Engineer: The target is ADP-ribosylation/crystallin J1 from Clostridia: MILYRPVGSKELELIKKSNYRRFPPRLAEQPIFYPVLNEQYATEIASSWNVKYNEDHRGYVTKFEVDDQYCGQFEVHQVGGPHHKELWVPAEKLDEFNEHIIGEIHIISEFSDR

The starting nanobody, numbered sequentially along its chain, is: EVQLVESGGGLVQPGGSLTLSCAASGFTESIFVMAWYRQAPGKKRELVAGVTSDGTTGYMDSVKGRFTISRDNAKNSVYLQMNSLRAEDTAVYYCAARYRLNLDHDYWGQGTLVTVSS

All structures and binding effects here are computed, not measured.

Would R100P+N102D in the nanobody tighten or loosen its grip on the target?

Analyst: Likely neither, by prediction, so the starting design stays. In CDR3, proline keeps the backbone hydrogen bond to target Y41 and the packing on V79, but loses arginine's packing on Y41 and its contacts with H84. Binder D102 rests on target W49 as asparagine does. Binder T52 gains contact with target Q78, which may offset the losses.

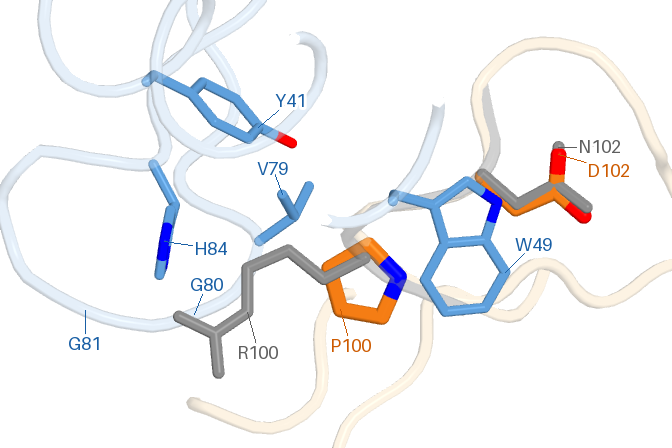
R100P+N102D near target Y41, W49, V79 and H84, with old side chains gray, new ones orange and target residues blue. The close-ups each come from a single predicted structure, whose polar contacts are dashed; some don't hold up in repeat predictions, and the text doesn't count them.

Engineer: What does R98K do to binding?

Analyst: It weakens predicted binding. This CDR3 arginine lies against target Y34 and forms a salt bridge with E86. With lysine, the nanobody cannot be placed reliably. The charge is unchanged, so arginine's reach or flat guanidinium group probably matters.

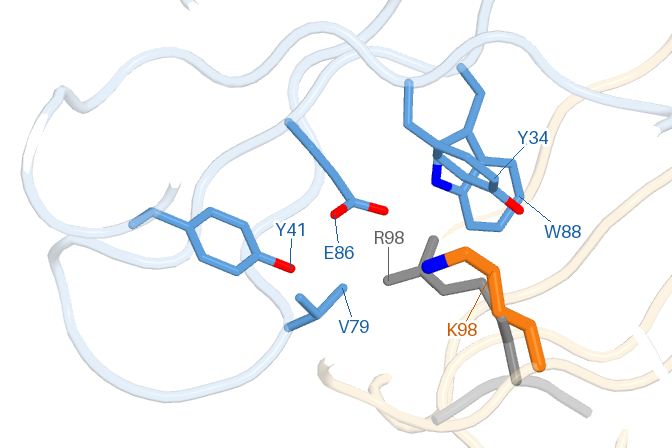
R98K with target Y34, Y41 and E86.

Engineer: Does the D54V candidate outperform the best design so far?

Analyst: Yes, it is predicted to, and D54V carries forward. The CDR2 aspartate only grazes target G80, whereas valine packs against it. Glycine leaves its backbone exposed, which may suit a small nonpolar neighbor better than a charge. Binder F32 also settles against target Y41, G80 and H84, though some contacts elsewhere disappear.

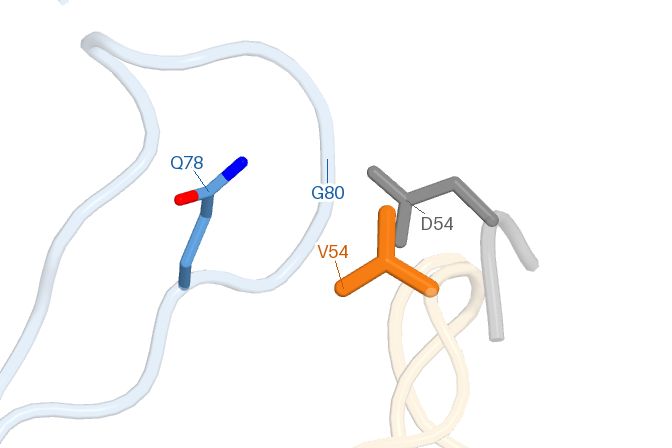
D54V beside target Q78 and G80.

Engineer: Is the L101G candidate a stronger binder than that design?

Analyst: No, it is modelled as weaker. The CDR3 leucine covers target helix residues I45 and W49, which glycine hardly reaches, and binder V54 loses its packing on target G80. Lost nonpolar contact and a floppier loop could both contribute.

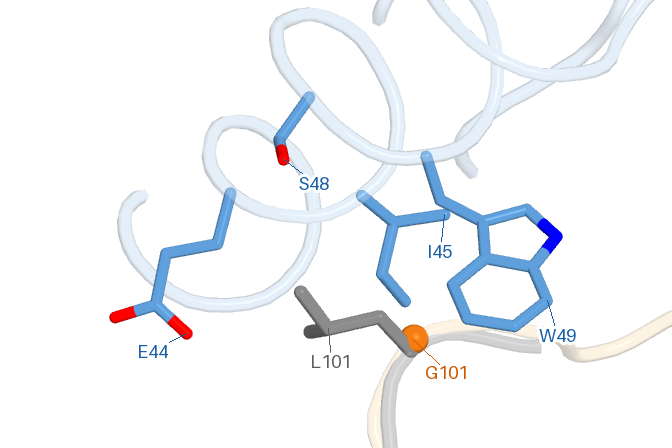
L101G facing target E44, I45, S48 and W49.

Engineer: Is L101D+N102T an improvement?

Analyst: No, it is predicted to be on par and is not kept. Aspartate only skims target I45, S48 and W49, while threonine maintains packing on W49. Binder L103 gains contact with target V36, and binder H105 with target W49. These may compensate, so leucine at 101 does not appear indispensable.

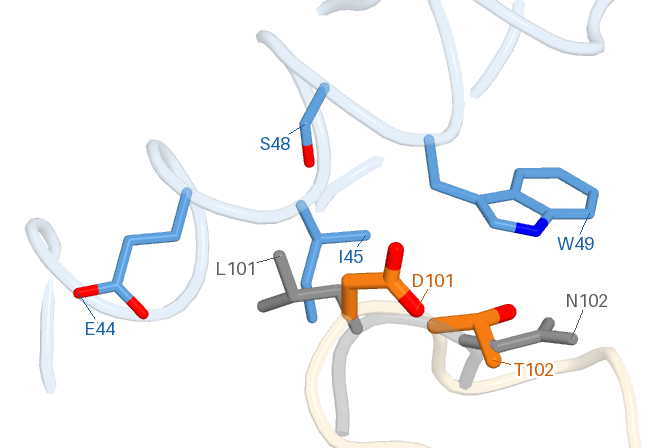
L101D+N102T beside target I45, S48 and W49.

Engineer: Is G58H tolerated without loss of affinity?

Analyst: Yes, and predicted affinity even improves, so it joins D54V. The CDR2 glycine offers little to target H77 and W88. Histidine packs against both rings and hydrogen-bonds to target E75, apparently filling unused space with a side chain that is both aromatic and polar.

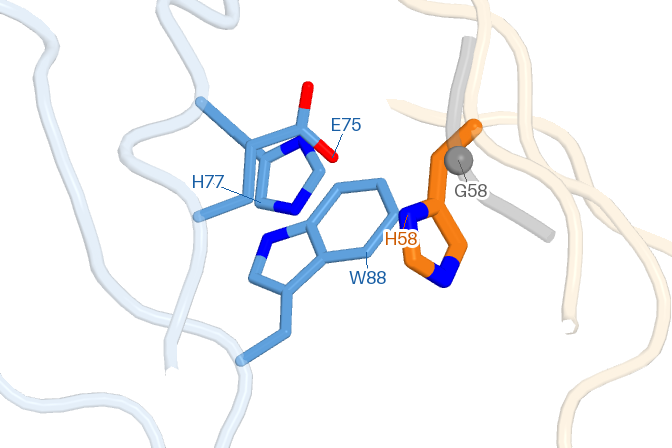
G58H with target E75, H77 and W88.

Engineer: Would D104L tighten or loosen the grip?

Analyst: Loosen it, according to the prediction. This CDR3 aspartate forms salt bridges with target R5 and R26. Leucine keeps the backbone hydrogen bond to target Q30 but cannot pair with the arginines. Their attraction seems to outweigh any repulsion from nearby target E11.

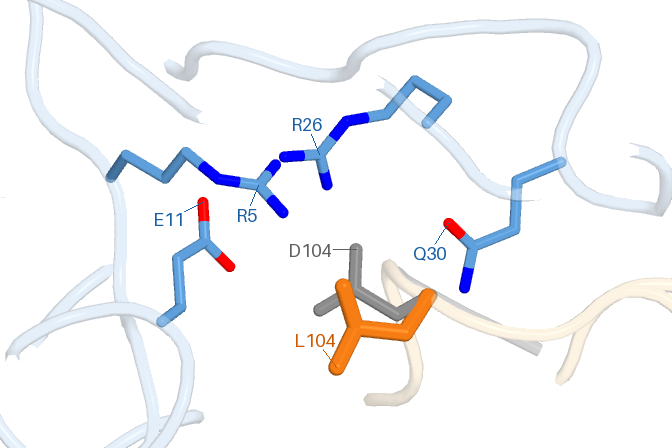
D104L among target R5, E11, R26 and Q30.

Engineer: What does T56S+N102D do to binding?

Analyst: It greatly strengthens predicted binding, and both replacements carry forward. In CDR2, threonine only brushes target Q78, whereas serine hydrogen-bonds to target H77. Binder position 102 stays against target W49. Binder T52 and V54 gain packing on target Q78, and binder R100 gains a backbone hydrogen bond to target Y41, while CDR1 loses some contacts. A better seated CDR2 is plausible, but neither replacement appears alone, so the credit belongs to the pair.

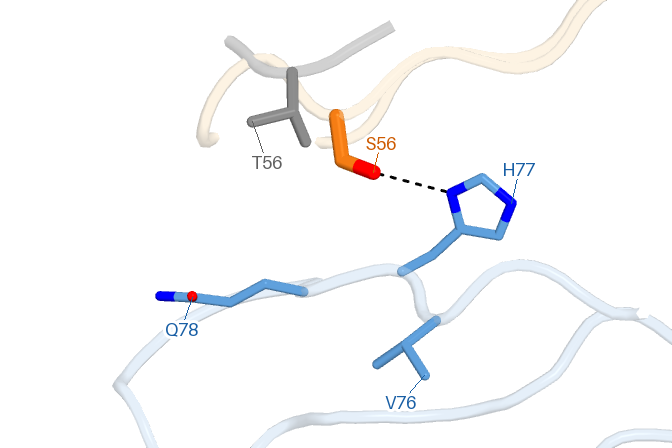
T56S beside target V76, H77 and Q78.

Engineer: On this background, does R100P outperform the best design so far?

Analyst: No, it is predicted to underperform. Proline again keeps the backbone bond to target Y41 and the contact with V79, and gives up packing on Y41 and H84. Here it also removes a salt bridge to target E44, which may explain why it costs more than in the earlier pair.

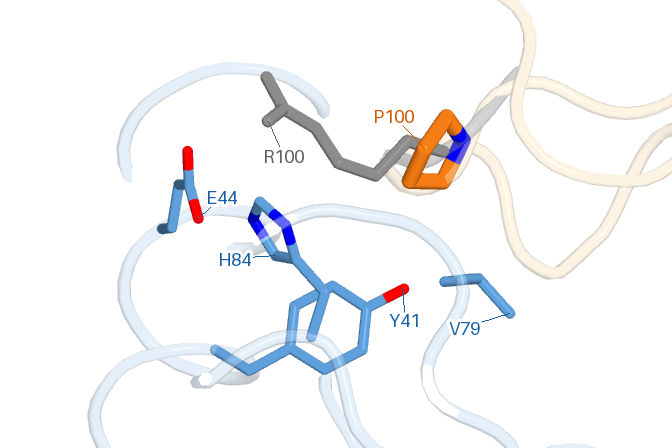
R100P with target Y41, E44, V79 and H84.

Engineer: Is the Y99T candidate a stronger binder?

Analyst: No, it is expected to be weaker. The CDR3 tyrosine leans on target W49, while threonine finds no lasting contact. Neighboring binder R100 also loses its hold on target Y41, suggesting that the ring helps position the loop.

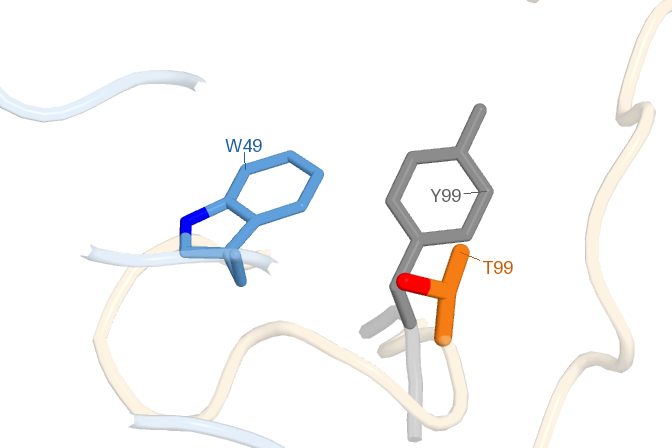
Y99T next to target W49.

Engineer: Is R98L an improvement for binding the target?

Analyst: No, it is a large predicted step backward. The salt bridge to target E86 and the packing on Y34 vanish, and the nanobody sits differently, with leucine against target W49. A nonpolar side chain seems unable to anchor the original arrangement.

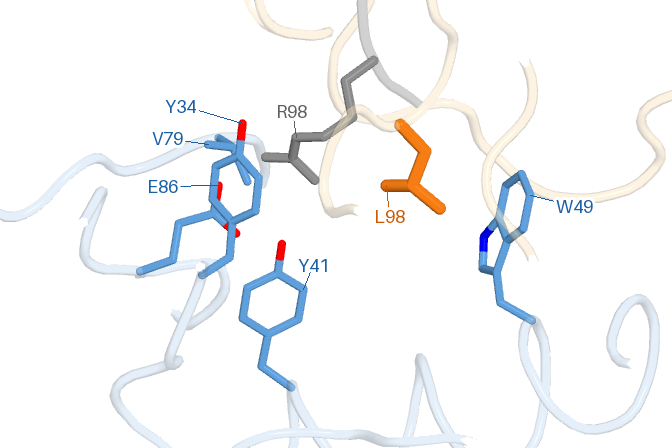
R98L with target Y34, W49 and E86.

Engineer: Is V51K+R98G tolerated without loss of affinity?

Analyst: No, predicted affinity falls sharply. The binding orientation changes again. Glycine loses arginine's contacts with target Y34 and E86 and scarcely meets W49. In CDR2, valine's marginal contact with target W88 gives way to a lysine with no steady partner. The other replacements at 98 suggest that losing arginine could be enough, but lysine's share is unknown.

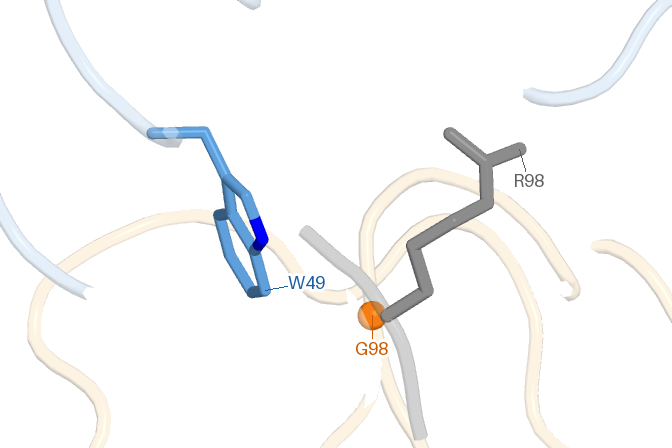
R98G near target W49, with the old binder laid onto the new pose.

Engineer: Would T52L tighten or loosen the grip?

Analyst: Loosen it greatly, in the model. The CDR2 threonine hydrogen-bonds to the backbone of target Q78 and nestles against Q78, V79 and W88. Leucine packs on target H77, V79 and W88 but has no hydroxyl for that bond. Binder V54 loses its packing and S56 its hydrogen bond, so the extra bulk may displace the loop.

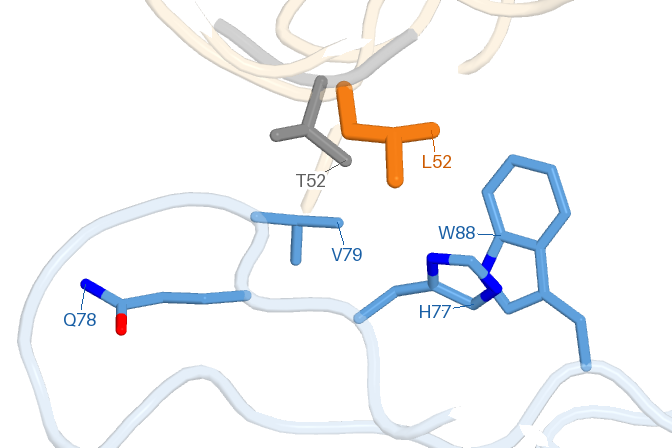
T52L among target H77, Q78, V79 and W88.

Engineer: What does E29F do to binding?

Analyst: It strengthens computed binding and is kept. The CDR1 glutamate only grazes target W49, and phenylalanine has no persistent target contact. Elsewhere, hydrogen bonds appear from binder S53 to the target V79 backbone and from binder R98 to target Y34, while binder R100 loses its packing on target Y41 and its salt bridge to E44. The contacts do not clearly explain the gain.

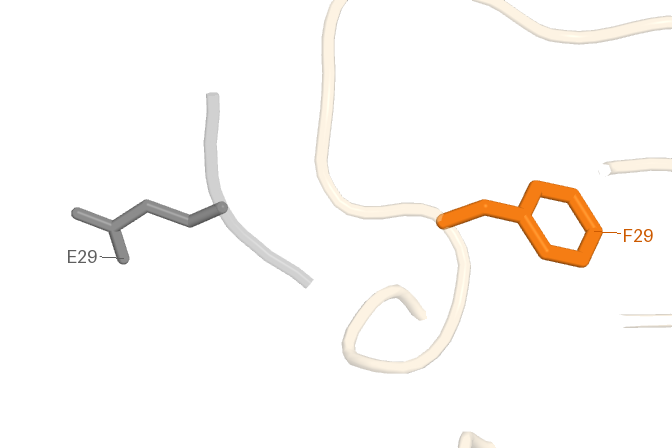
E29F with the old binder laid onto the new pose and no target residue close enough to draw.

Engineer: Does the V33K candidate outperform that design?

Analyst: No, it underperforms by a wide predicted margin. This CDR1 valine sits against target V79 and W88, and with lysine no dependable bound arrangement emerges. A long, charged side chain probably fits poorly on that nonpolar patch.

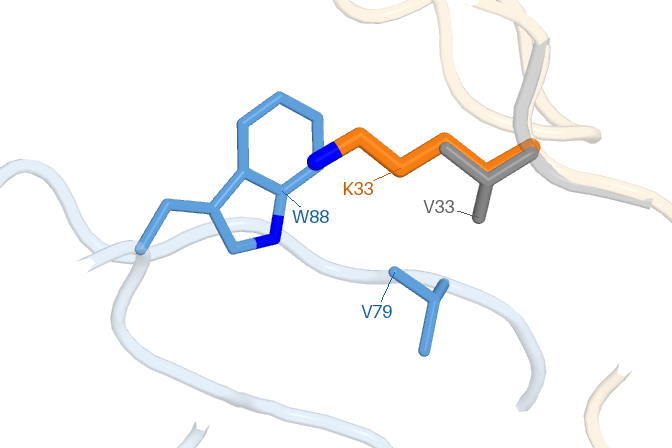
V33K near target V79 and W88, with the variant laid onto the earlier design's pose.

Engineer: Is the L101W candidate a stronger binder?

Analyst: No, it is predicted to be far weaker. Leucine contacts target E44, I45 and W49, whereas tryptophan retains only W49. Since glycine also does worse, while aspartate paired with N102T holds level, moderate size may matter more here than hydrophobicity.

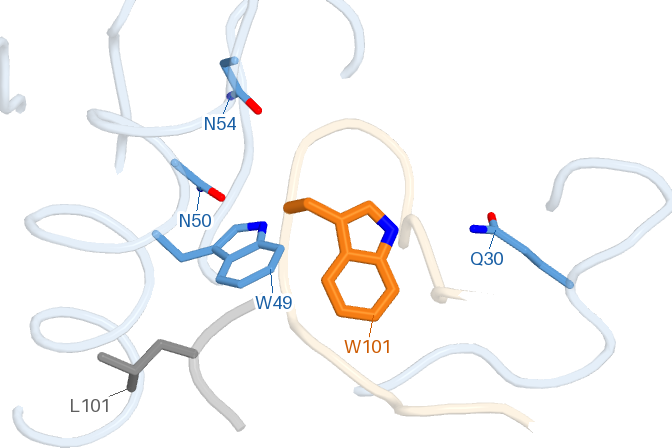
L101W near target Q30, W49, N50 and N54, with the old binder laid onto the new pose.

Engineer: Is H58Y an improvement over the best design so far?

Analyst: No, the prediction puts it on par, so histidine stays. Tyrosine keeps the packing on target H77 and W88 without the hydrogen bond to E75. That suggests ring packing is the main advantage over glycine.

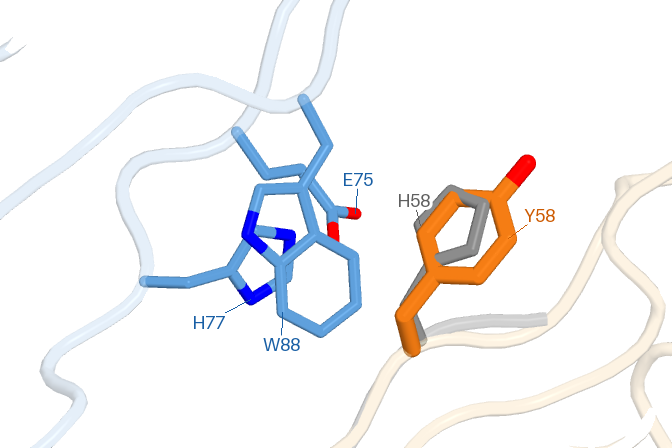
H58Y with target E75, H77 and W88.

Engineer: Is L103D tolerated without loss of affinity?

Analyst: No, a large loss is predicted. The CDR3 leucine tucks against target P6, Y34 and I45, and its backbone hydrogen-bonds to target R26. Aspartate leaves the nanobody's placement uncertain, probably because burying a charge among those largely nonpolar side chains is costly.

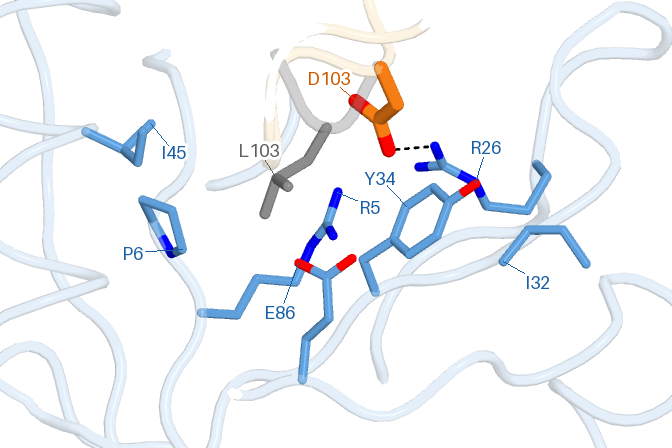
L103D with target P6, R26, Y34 and I45.

Engineer: Which design ranks best overall?

Analyst: The one carrying E29F+D54V+T56S+G58H+N102D. It is predicted to bind far better than the start, with a confidently modelled interface. Its sequence is: EVQLVESGGGLVQPGGSLTLSCAASGFTFSIFVMAWYRQAPGKKRELVAGVTSVGSTHYMDSVKGRFTISRDNAKNSVYLQMNSLRAEDTAVYYCAARYRLDLDHDYWGQGTLVTVSS

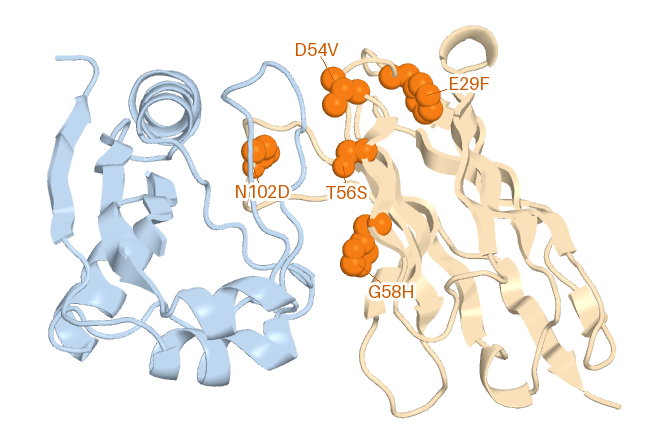
The whole final complex, with the target pale blue, the binder pale orange and side chains that differ from the start as orange spheres.

Engineer: What does this target want from a binder?

Analyst: In CDR3, the predictions favor arginine at 98 for target Y34 and E86, nonpolar leucine at 103 for target P6, Y34 and I45, and an acid at 104 for target R5 and R26. They also prefer an aromatic ring at 99 and a medium-sized side chain at 101 beside target W49, with arginine at 100 against target V79 and H84.

Against the target's E75 to G80 loop and W88, they favor compact nonpolar binder residues at 33 and 54, a small hydrogen-bonding threonine at 52, and a ring at 58. Binder S56 and D102 are supported as a pair, and F29 helps for reasons that remain unclear.

They disfavor replacing binder R98, even with lysine, putting charge at 33 or 103, adding bulk at 52 or 101, and stripping away the side chain at 101, the ring at 99 or the acid at 104.